Client: My target is the bacterial UPF0102 protein A2V86_12675: MALRFLKKRGYHLIEKNYVCKLGEMDIIAREKDTLAFIEVKTRTSTFFGPPQLAVTSSKQRQLSKVALYYLKEKRLEDVKARFDVVAILLGQEGEEVELIRDAFDLNWP

My starting binder is this nanobody: QVQLQESGGGLVQPGGSLRLSCAASGDVQSILIMGWYRQSPGKQRELVAYIADGQLTLHVYSVKGRFTISRENAKNAWYLQMNSLKPEDTGVYYCHALTLDAEESWGQGTQVTVSS

Computed backbone of the complex, before any changes:
Amino acid sequence: MALRFLKKRGYHLIEKNYVCKLGEMDIIAREKDTLAFIEVKTRTSTFFGPPQLAVTSSKQRQLSKVALYYLKEKRLEDVKARFDVVAILLGQEGEEVELIRDAFDLNWP
Amino acid sequence: QVQLQESGGGLVQPGGSLRLSCAASGDVQSILIMGWYRQSPGKQRELVAYIADGQLTLHVYSVKGRFTISRENAKNAWYLQMNSLKPEDTGVYYCHALTLDAEESWGQGTQVTVSS
């Protein structure tokens, strides 16, 4: 689902479910000249107020480590990179997908 | 394995400056993130600054605007420049590294004392 949504928006898949010693990354893709490290979040809303779609600080730190690992291991120099979030809200009448480009900056620790 | 050795600590008057050095040896090419932490008496060790050597931009972070982390590639050395020091900055300062193998290394610490 998320991959098809991203493809329609000009993303080209590089890795799905990337795993390394420092953690996991849902999607690694390229948009134009930028490498996007993408977290996919799925939620159901059963309460008042909009659902929180933010990536926790703990998760941001984990994803930051994985992104740095990937870049160093692949020896990718002078590459534009960012963190994106694909938010999938599962409701009674189907799903709603939102892309948040540049959702957070590198976070350490 | 990476081994870390801090130096440059000492006694300084309020308003003074110190430059701490962290020399790394061993598998230094495996270092992903280098940081400086401090431990004040009776408190937990806390992050002061870090530098990540990646292509997401060279990310430099410092908790205090008075402190600057930098790297000297030719010497496998990292520095913490501390300016406008205050008594609250007193503590043991530690160099820390996270490697590609998910290993963490700590130096032995260097004492910084800011005394009025």
């Amino acid at each position: 689902m998320a991959l098809r949504f991203l493809k329609k928006r000009g993303y080209h898949l590089i890795e799905k479910n990337y795993v390394c010693k420092l953690g996991e990354m849902d999607i690694i893709a390229r948009e134009k000249d930028t490498l996007a490290f993408i977290e996919v979040k799925t939620r159901t809303s059963t309460f008042f107020g909009p659902p929180q779609l933010a990536v926790t600080s703990s998760k941001q730190r984990q994803l930051s480590k994985v992104a740095l690992y990937y870049l160093k291991e692949k020896r990718l120099e002078d590459v534009k990179a960012r963190f994106d979030v694909v938010a999938i809200l599962l409701g009674q009448e189907g799903e709603e997908v939102e892309l948040i480009r540049d959702a957070f900056d590198l976070n350490w620790p | 394995q990476v081994q870390l050795q801090e130096s440059g600590g000492g006694l300084v008057q309020p308003g003074g400056s110190l430059r701490l050095s962290c020399a790394a040896s061993g598998d230094v090419q495996s270092i992903l993130i280098m940081g400086w932490y401090r431990q004040s008496p009776g408190k937990q060790r806390e992050l002061v600054a870090y530098i990540a050597d990646g292509q997401l931009t060279l990310h430099v972070y410092s908790v205090k605007g008075r402190f600057t982390i930098s790297r000297e590639n030719a010497k496998n050395a990292w520095y913490l420049q501390m300016n406008s020091l205050k008594p609250e900055d007193t503590g043991v300062y530690y160099c820390h590294a996270l490697t590609l193998d998910a290993e963490e290394s700590w130096g032995q610490g260097t004492q910084v004392t800011v005394s009025s």

How does it sit?

Consultant: The structures and outcomes here are all computed, not measured. Numbering runs sequentially along each chain, without an antibody scheme.

In CDR1, L32 and I33 rest on target L68, with L32 also reaching Y69 and K72, and I33 reaching W108. The backbones of binder Q29 and I31 hydrogen-bond to target K72. In CDR2, L56 covers a hydrophobic patch including target L71, A81, F83 and L106. In CDR3, L98 meets target K65 and W108, and D101 forms a salt bridge with target K21.

Client: Could you tell me whether G54F with H59N improves affinity?

Consultant: Yes, predicted affinity improves. Binder G54 only grazes target L68, whereas phenylalanine reaches F37, L68, L71, A81, R82, F83 and L106. Binder position 59 keeps its contact with target L106. Filling that largely hydrophobic pocket probably drives the gain, though the pairing prevents firm credit. This variant becomes the template, the base for further mutations.

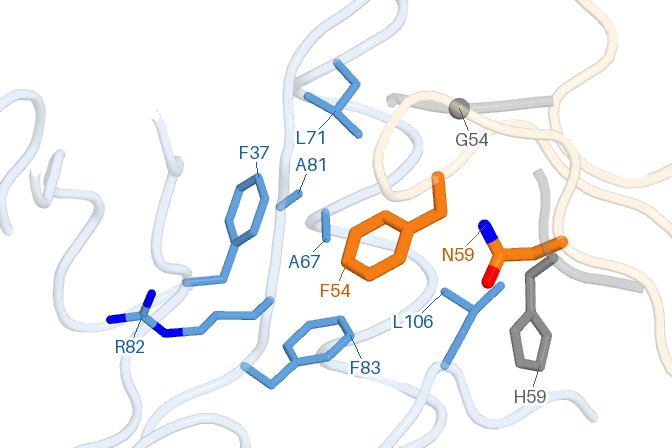
G54F and H59N, with old side chains gray, new ones orange, and target residues including F37, F83 and L106 blue. These views use one predicted model apiece and draw its polar contacts as dashes; some don't hold up in repeat predictions, and the text doesn't count them.

Client: Give me a call on I31D with L100M: keep, cut, or indifferent?

Consultant: Cut; predicted binding worsens sharply. In the template, I31 brushes target K72, and L100 lies against target Y69 and K72. The variant has no reliable placement, so contacts cannot explain the loss.

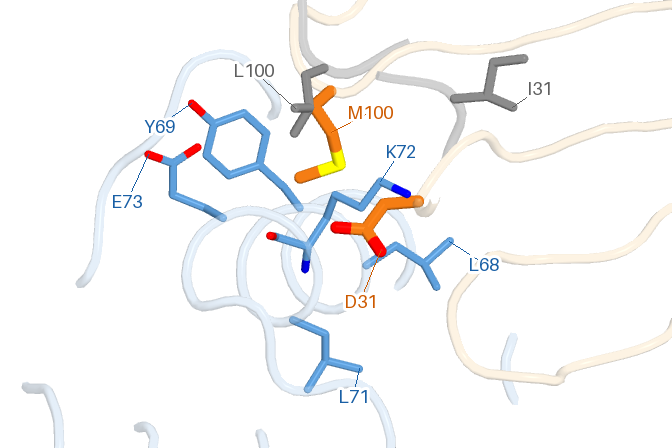
I31D and L100M, overlaid on the template's pose near target Y69 and K72.

Client: Do I33F and A102Y make a better or a worse binder?

Consultant: A much worse one, as modelled. Binder I33 normally touches target L68 and W108, and A102 touches target L22. Either aromatic ring may be too bulky, but no dependable pose emerges to confirm that.

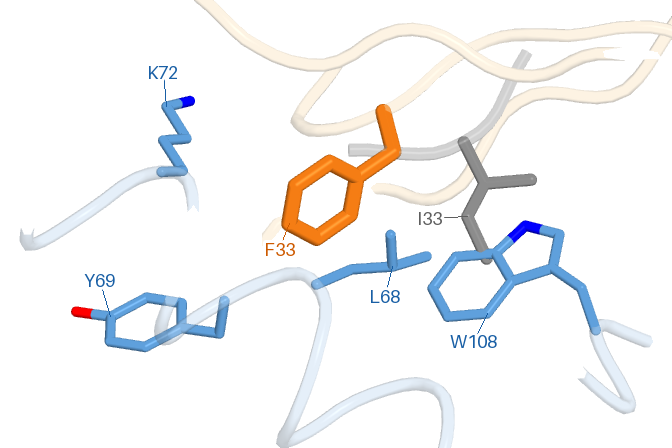
I33F beside target L68 and W108.

Client: Does I33F improve affinity when paired with Y50T?

Consultant: No, predicted affinity drops steeply. Binder Y50 hydrogen-bonds to the backbone of target L106 and, like I33, leans on target W108. With both changed, the model cannot place the binder convincingly. I33F, common to both recent losses, is the suspect.

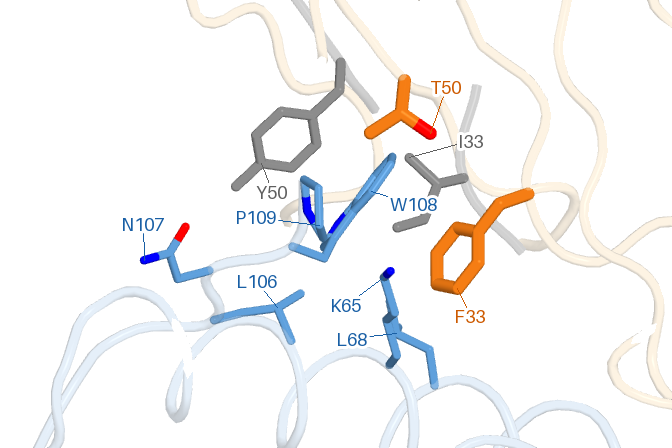
I33F and Y50T near target L68, L106 and W108.

Client: What about Y50T with Q55G: keep, cut, or indifferent?

Consultant: Keep; predicted binding improves. Binder T50 still touches target W108, and its hydrogen bond moves from the backbone of L106 to that of W108. Binder G55 gives up glutamine's bond to the target A81 backbone and only skims its neighbors. These contacts don't clearly explain the gain, but tolerance of Y50T further implicates I33F. Both mutations join the template.

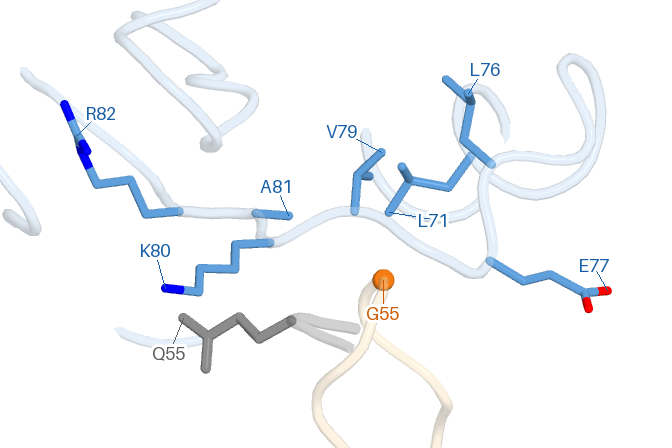
Q55G near target E77, V79 and A81.

Client: Could you assess whether G55H with A102S is better or worse?

Consultant: Far worse, by prediction. H55 makes little contact, and S102 loosens alanine's hold on target L22. The binder shifts, and its F54 leaves target F37, A81 and R82. Perhaps glycine allows a loop shape that seats the ring.

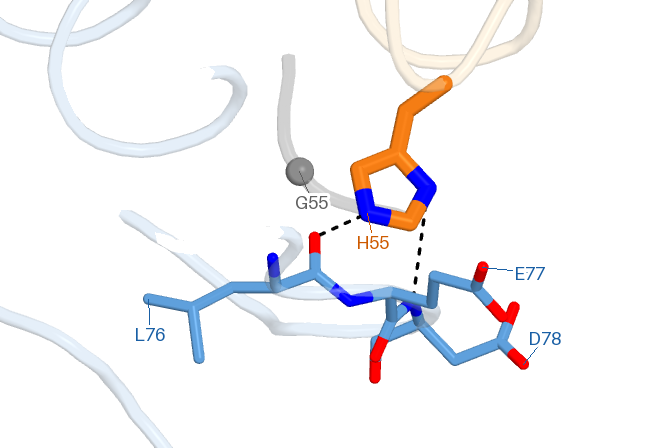
G55H near target L76, E77 and D78.

Client: Does affinity improve with Q29E and L100F?

Consultant: No, computed affinity drops. Binder position 29 keeps its backbone bond to target K72, while F100 retains leucine's contacts with target Y69 and K72 and adds E73. Nothing there accounts for the decline; more contact need not be better.

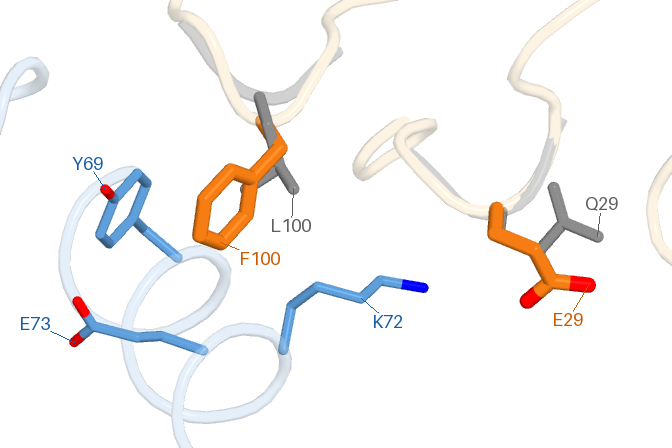
Q29E and L100F beside target Y69, K72 and E73.

Client: Your call on L32W with D101W?

Consultant: Cut; expected binding is much weaker. Binder L32 fits against target L68, Y69 and K72, and D101 pairs with target K21. Tryptophan could crowd the first site and cannot form the salt bridge, but without a credible pose that remains inference.

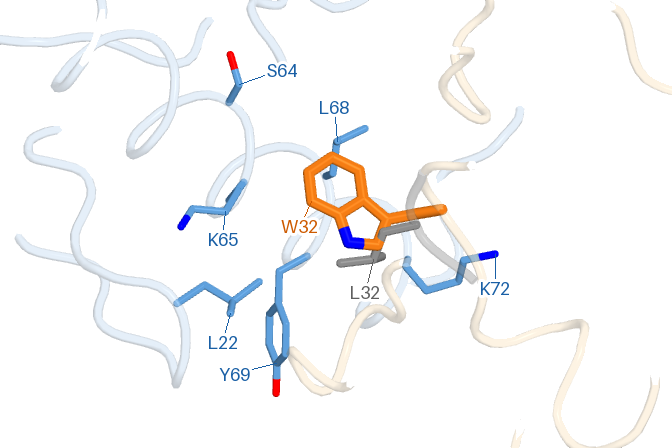
L32W, overlaid on the template's pose by target L68, Y69 and K72.

Client: Is the binder better or worse with F54L and N59W?

Consultant: Worse, in the prediction. Binder L54 touches only target L68, abandoning phenylalanine's pocket, while W59 stays on target L106. Binder L56 also trades its backbone bond with target V79 for one with E77. Leucine is hydrophobic, but seems too small to replace the ring.

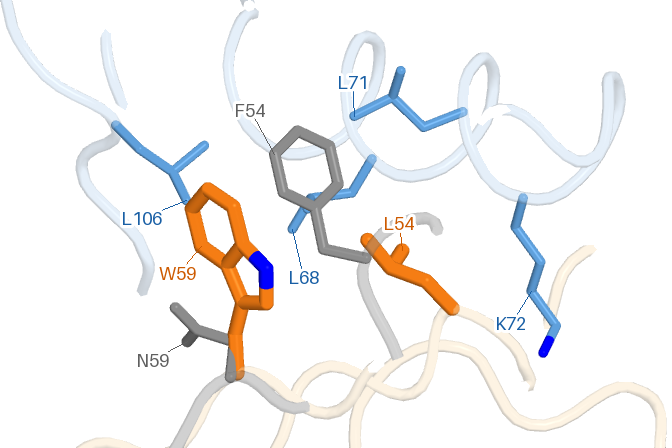
F54L and N59W with target L68, L71 and L106.

Client: Would A52N with L56W improve affinity?

Consultant: No, modelled affinity falls a long way. Binder L56 lies along target D78, V79 and K80, bonding backbone to backbone with V79. Tryptophan moves to target L68, L71, L106 and W108, while binder N52 keeps L68 and adds W108. The pose shifts and binder F54 loses much of its pocket, suggesting that the added bulk displaces the loop.

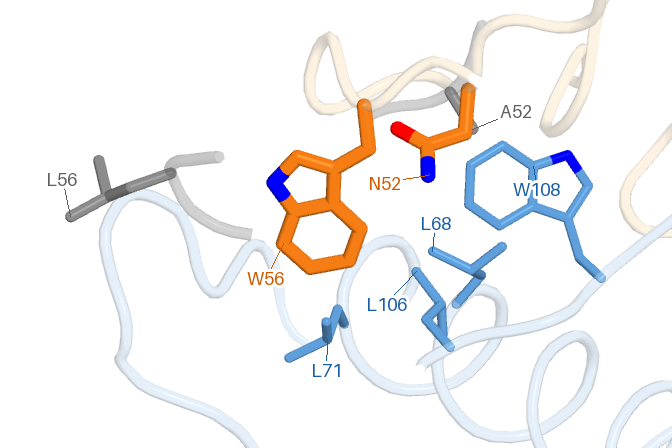
A52N and L56W near target L68, L71, L106 and W108.

Client: Keep, cut, or indifferent on I33Y with F54W?

Consultant: Cut; predicted binding worsens greatly. Both mutations enlarge well-seated side chains, I33 against target L68 and W108, and F54 in its pocket. No trustworthy pose results, and crowding at either site is plausible.

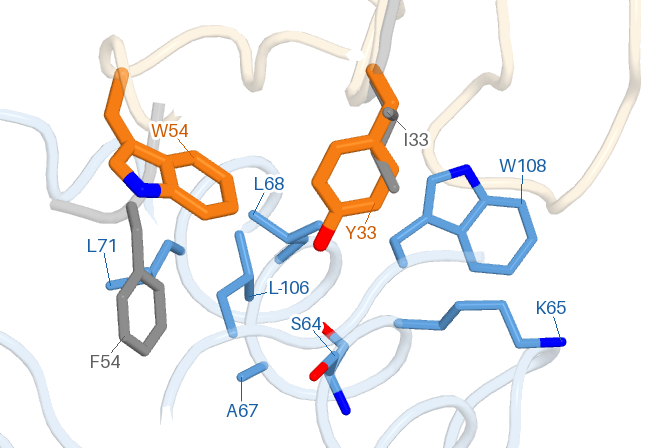
I33Y and F54W, overlaid on the template's pose near target L68, L71 and W108.

Client: Does F54L with L56Q give a better or a worse binder?

Consultant: A far worse one, as computed. Binder L54 reaches just target L68 and L71, and polar Q56 loses leucine's packing and the backbone bond to target V79. Weakening two neighboring anchors likely compounds the damage.

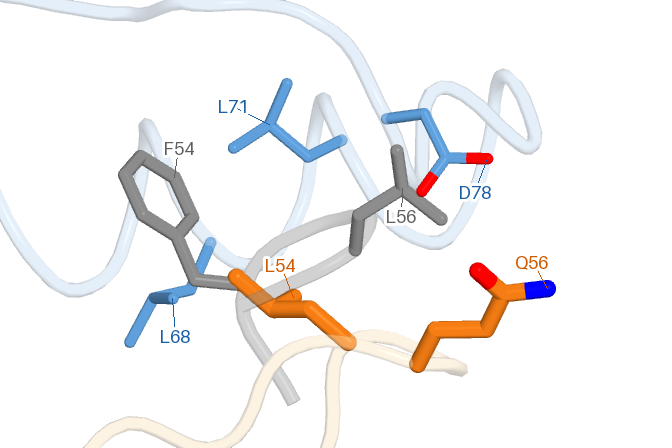
F54L and L56Q with target L68, L71 and D78.

Client: Can you tell me whether I33F with N59H improves affinity?

Consultant: No, predicted affinity drops heavily. The template's I33 touches target L68 and W108, and its N59 touches target L106, but the variant's placement is uncertain. The starting design accommodates H59, so suspicion again falls on the ring at 33.

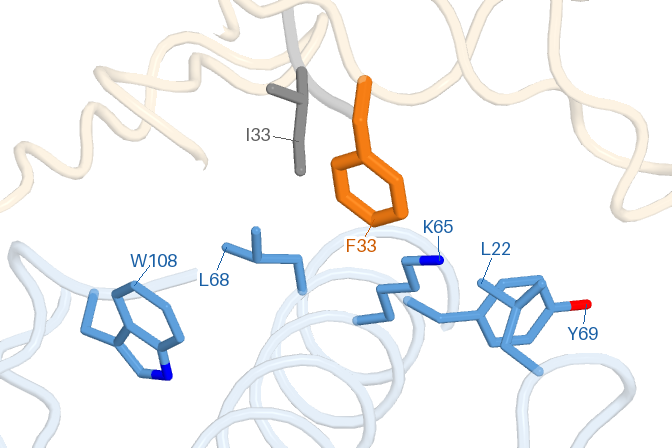
I33F among target K65, L68, Y69 and W108.

Client: Give me a call on L100T with D101Q.

Consultant: Keep; modelled binding improves. Binder T100 stays on target Y69 but releases K72, and Q101 replaces the salt bridge to target K21 with a hydrogen bond. Neutral polar groups may suit this edge, since exposed salt bridges often contribute little, but neither mutation is isolated. Both enter the template.

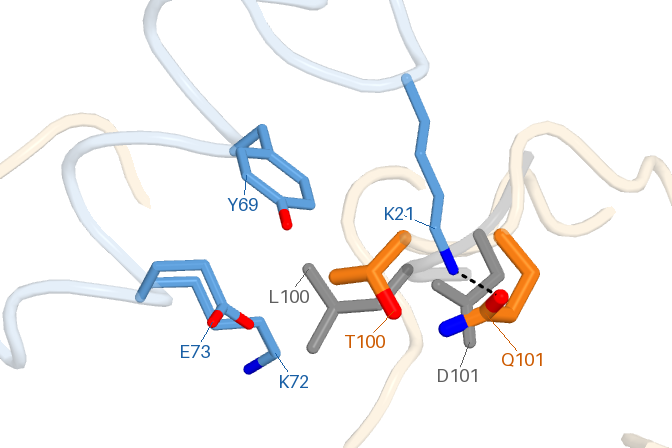
L100T and D101Q beside target K21, Y69 and K72.

Client: Better or worse with F54R and T100L?

Consultant: Much worse, by prediction. Binder R54 leaves the hydrophobic pocket, forming a salt bridge with target E77 but approaching the like-charged K72. Binder L56 loses its bond to target V79, while L100 regains K72. The cost of burying a charge probably keeps arginine out of the pocket.

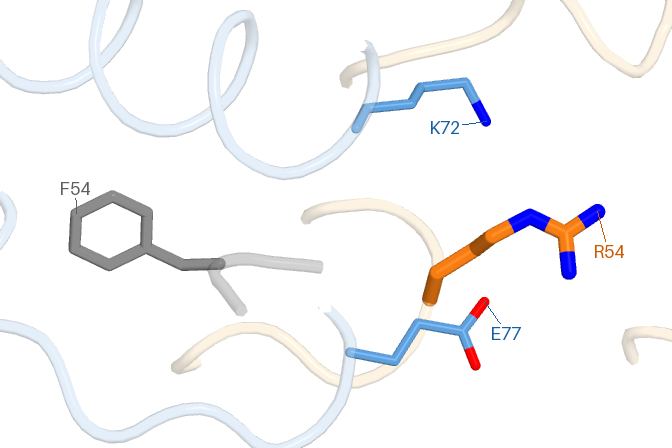
F54R with target K72 and E77.

Client: Do L32M and T99W improve affinity?

Consultant: No, expected affinity falls sharply. Binder L32 nestles against target L68, Y69 and K72, whereas T99 hardly reaches target L22. With no reliable pose the cause is unresolved, though both variants replacing L32 fare badly.

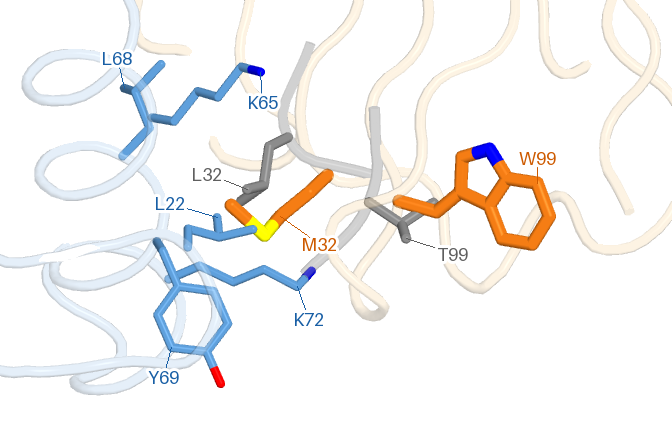
L32M and T99W near target L22, L68 and Y69.

Client: And L98V with T100D: keep, cut, or indifferent?

Consultant: Cut; computed binding is far weaker. Shorter valine may lose binder L98's reach to target K65 and W108, and aspartate puts a charge where T100 meets target Y69. The model settles on no convincing arrangement, so both explanations are tentative.

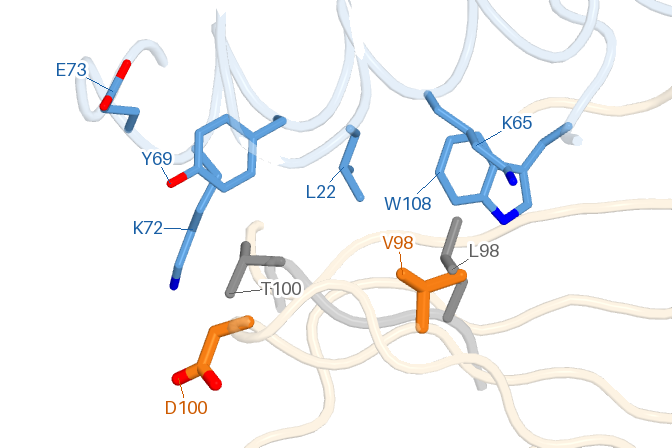
L98V and T100D near target K65, Y69 and W108.

Client: Which design comes out best overall?

Consultant: The template carrying Y50T, G54F, Q55G, H59N, L100T and D101Q: QVQLQESGGGLVQPGGSLRLSCAASGDVQSILIMGWYRQSPGKQRELVATIADFGLTLNVYSVKGRFTISRENAKNAWYLQMNSLKPEDTGVYYCHALTTQAEESWGQGTQVTVSS

Its predicted binding is far better than the starting design's, with moderate confidence in the modelled interface.

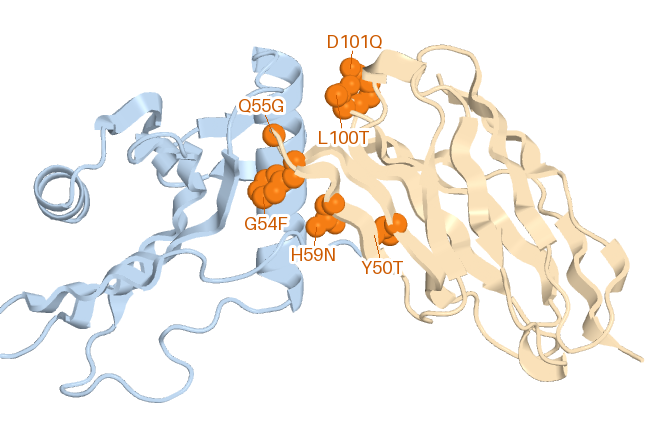
The whole final complex, with the target pale blue, the binder pale orange, and side chains that differ from the start as orange spheres.

Client: So what does this target want from a binder?

Consultant: The predictions favor phenylalanine at binder position 54, filling the pocket of target F37, L71, A81, R82, F83 and L106. Beside it they favor glycine at 55 and leucine at 56, whose backbone pairs with target V79. Medium-sized aliphatic side chains at binder 32, 33 and 98 cover the target helix around L68 and the nearby W108, with a small alanine at 52.

Around that core, the favored design uses neutral polar residues: T50 by target W108, N59 by L106, T100 by Y69 and Q101 by K21.

The predictions disfavor aromatic rings at binder 33, leucine, tryptophan or arginine at 54, replacements for L32, L56 or L98, and added bulk around the CDR2 anchor. Because the mutations come in pairs, each single-position preference is an inference, best supported at 33 and 54.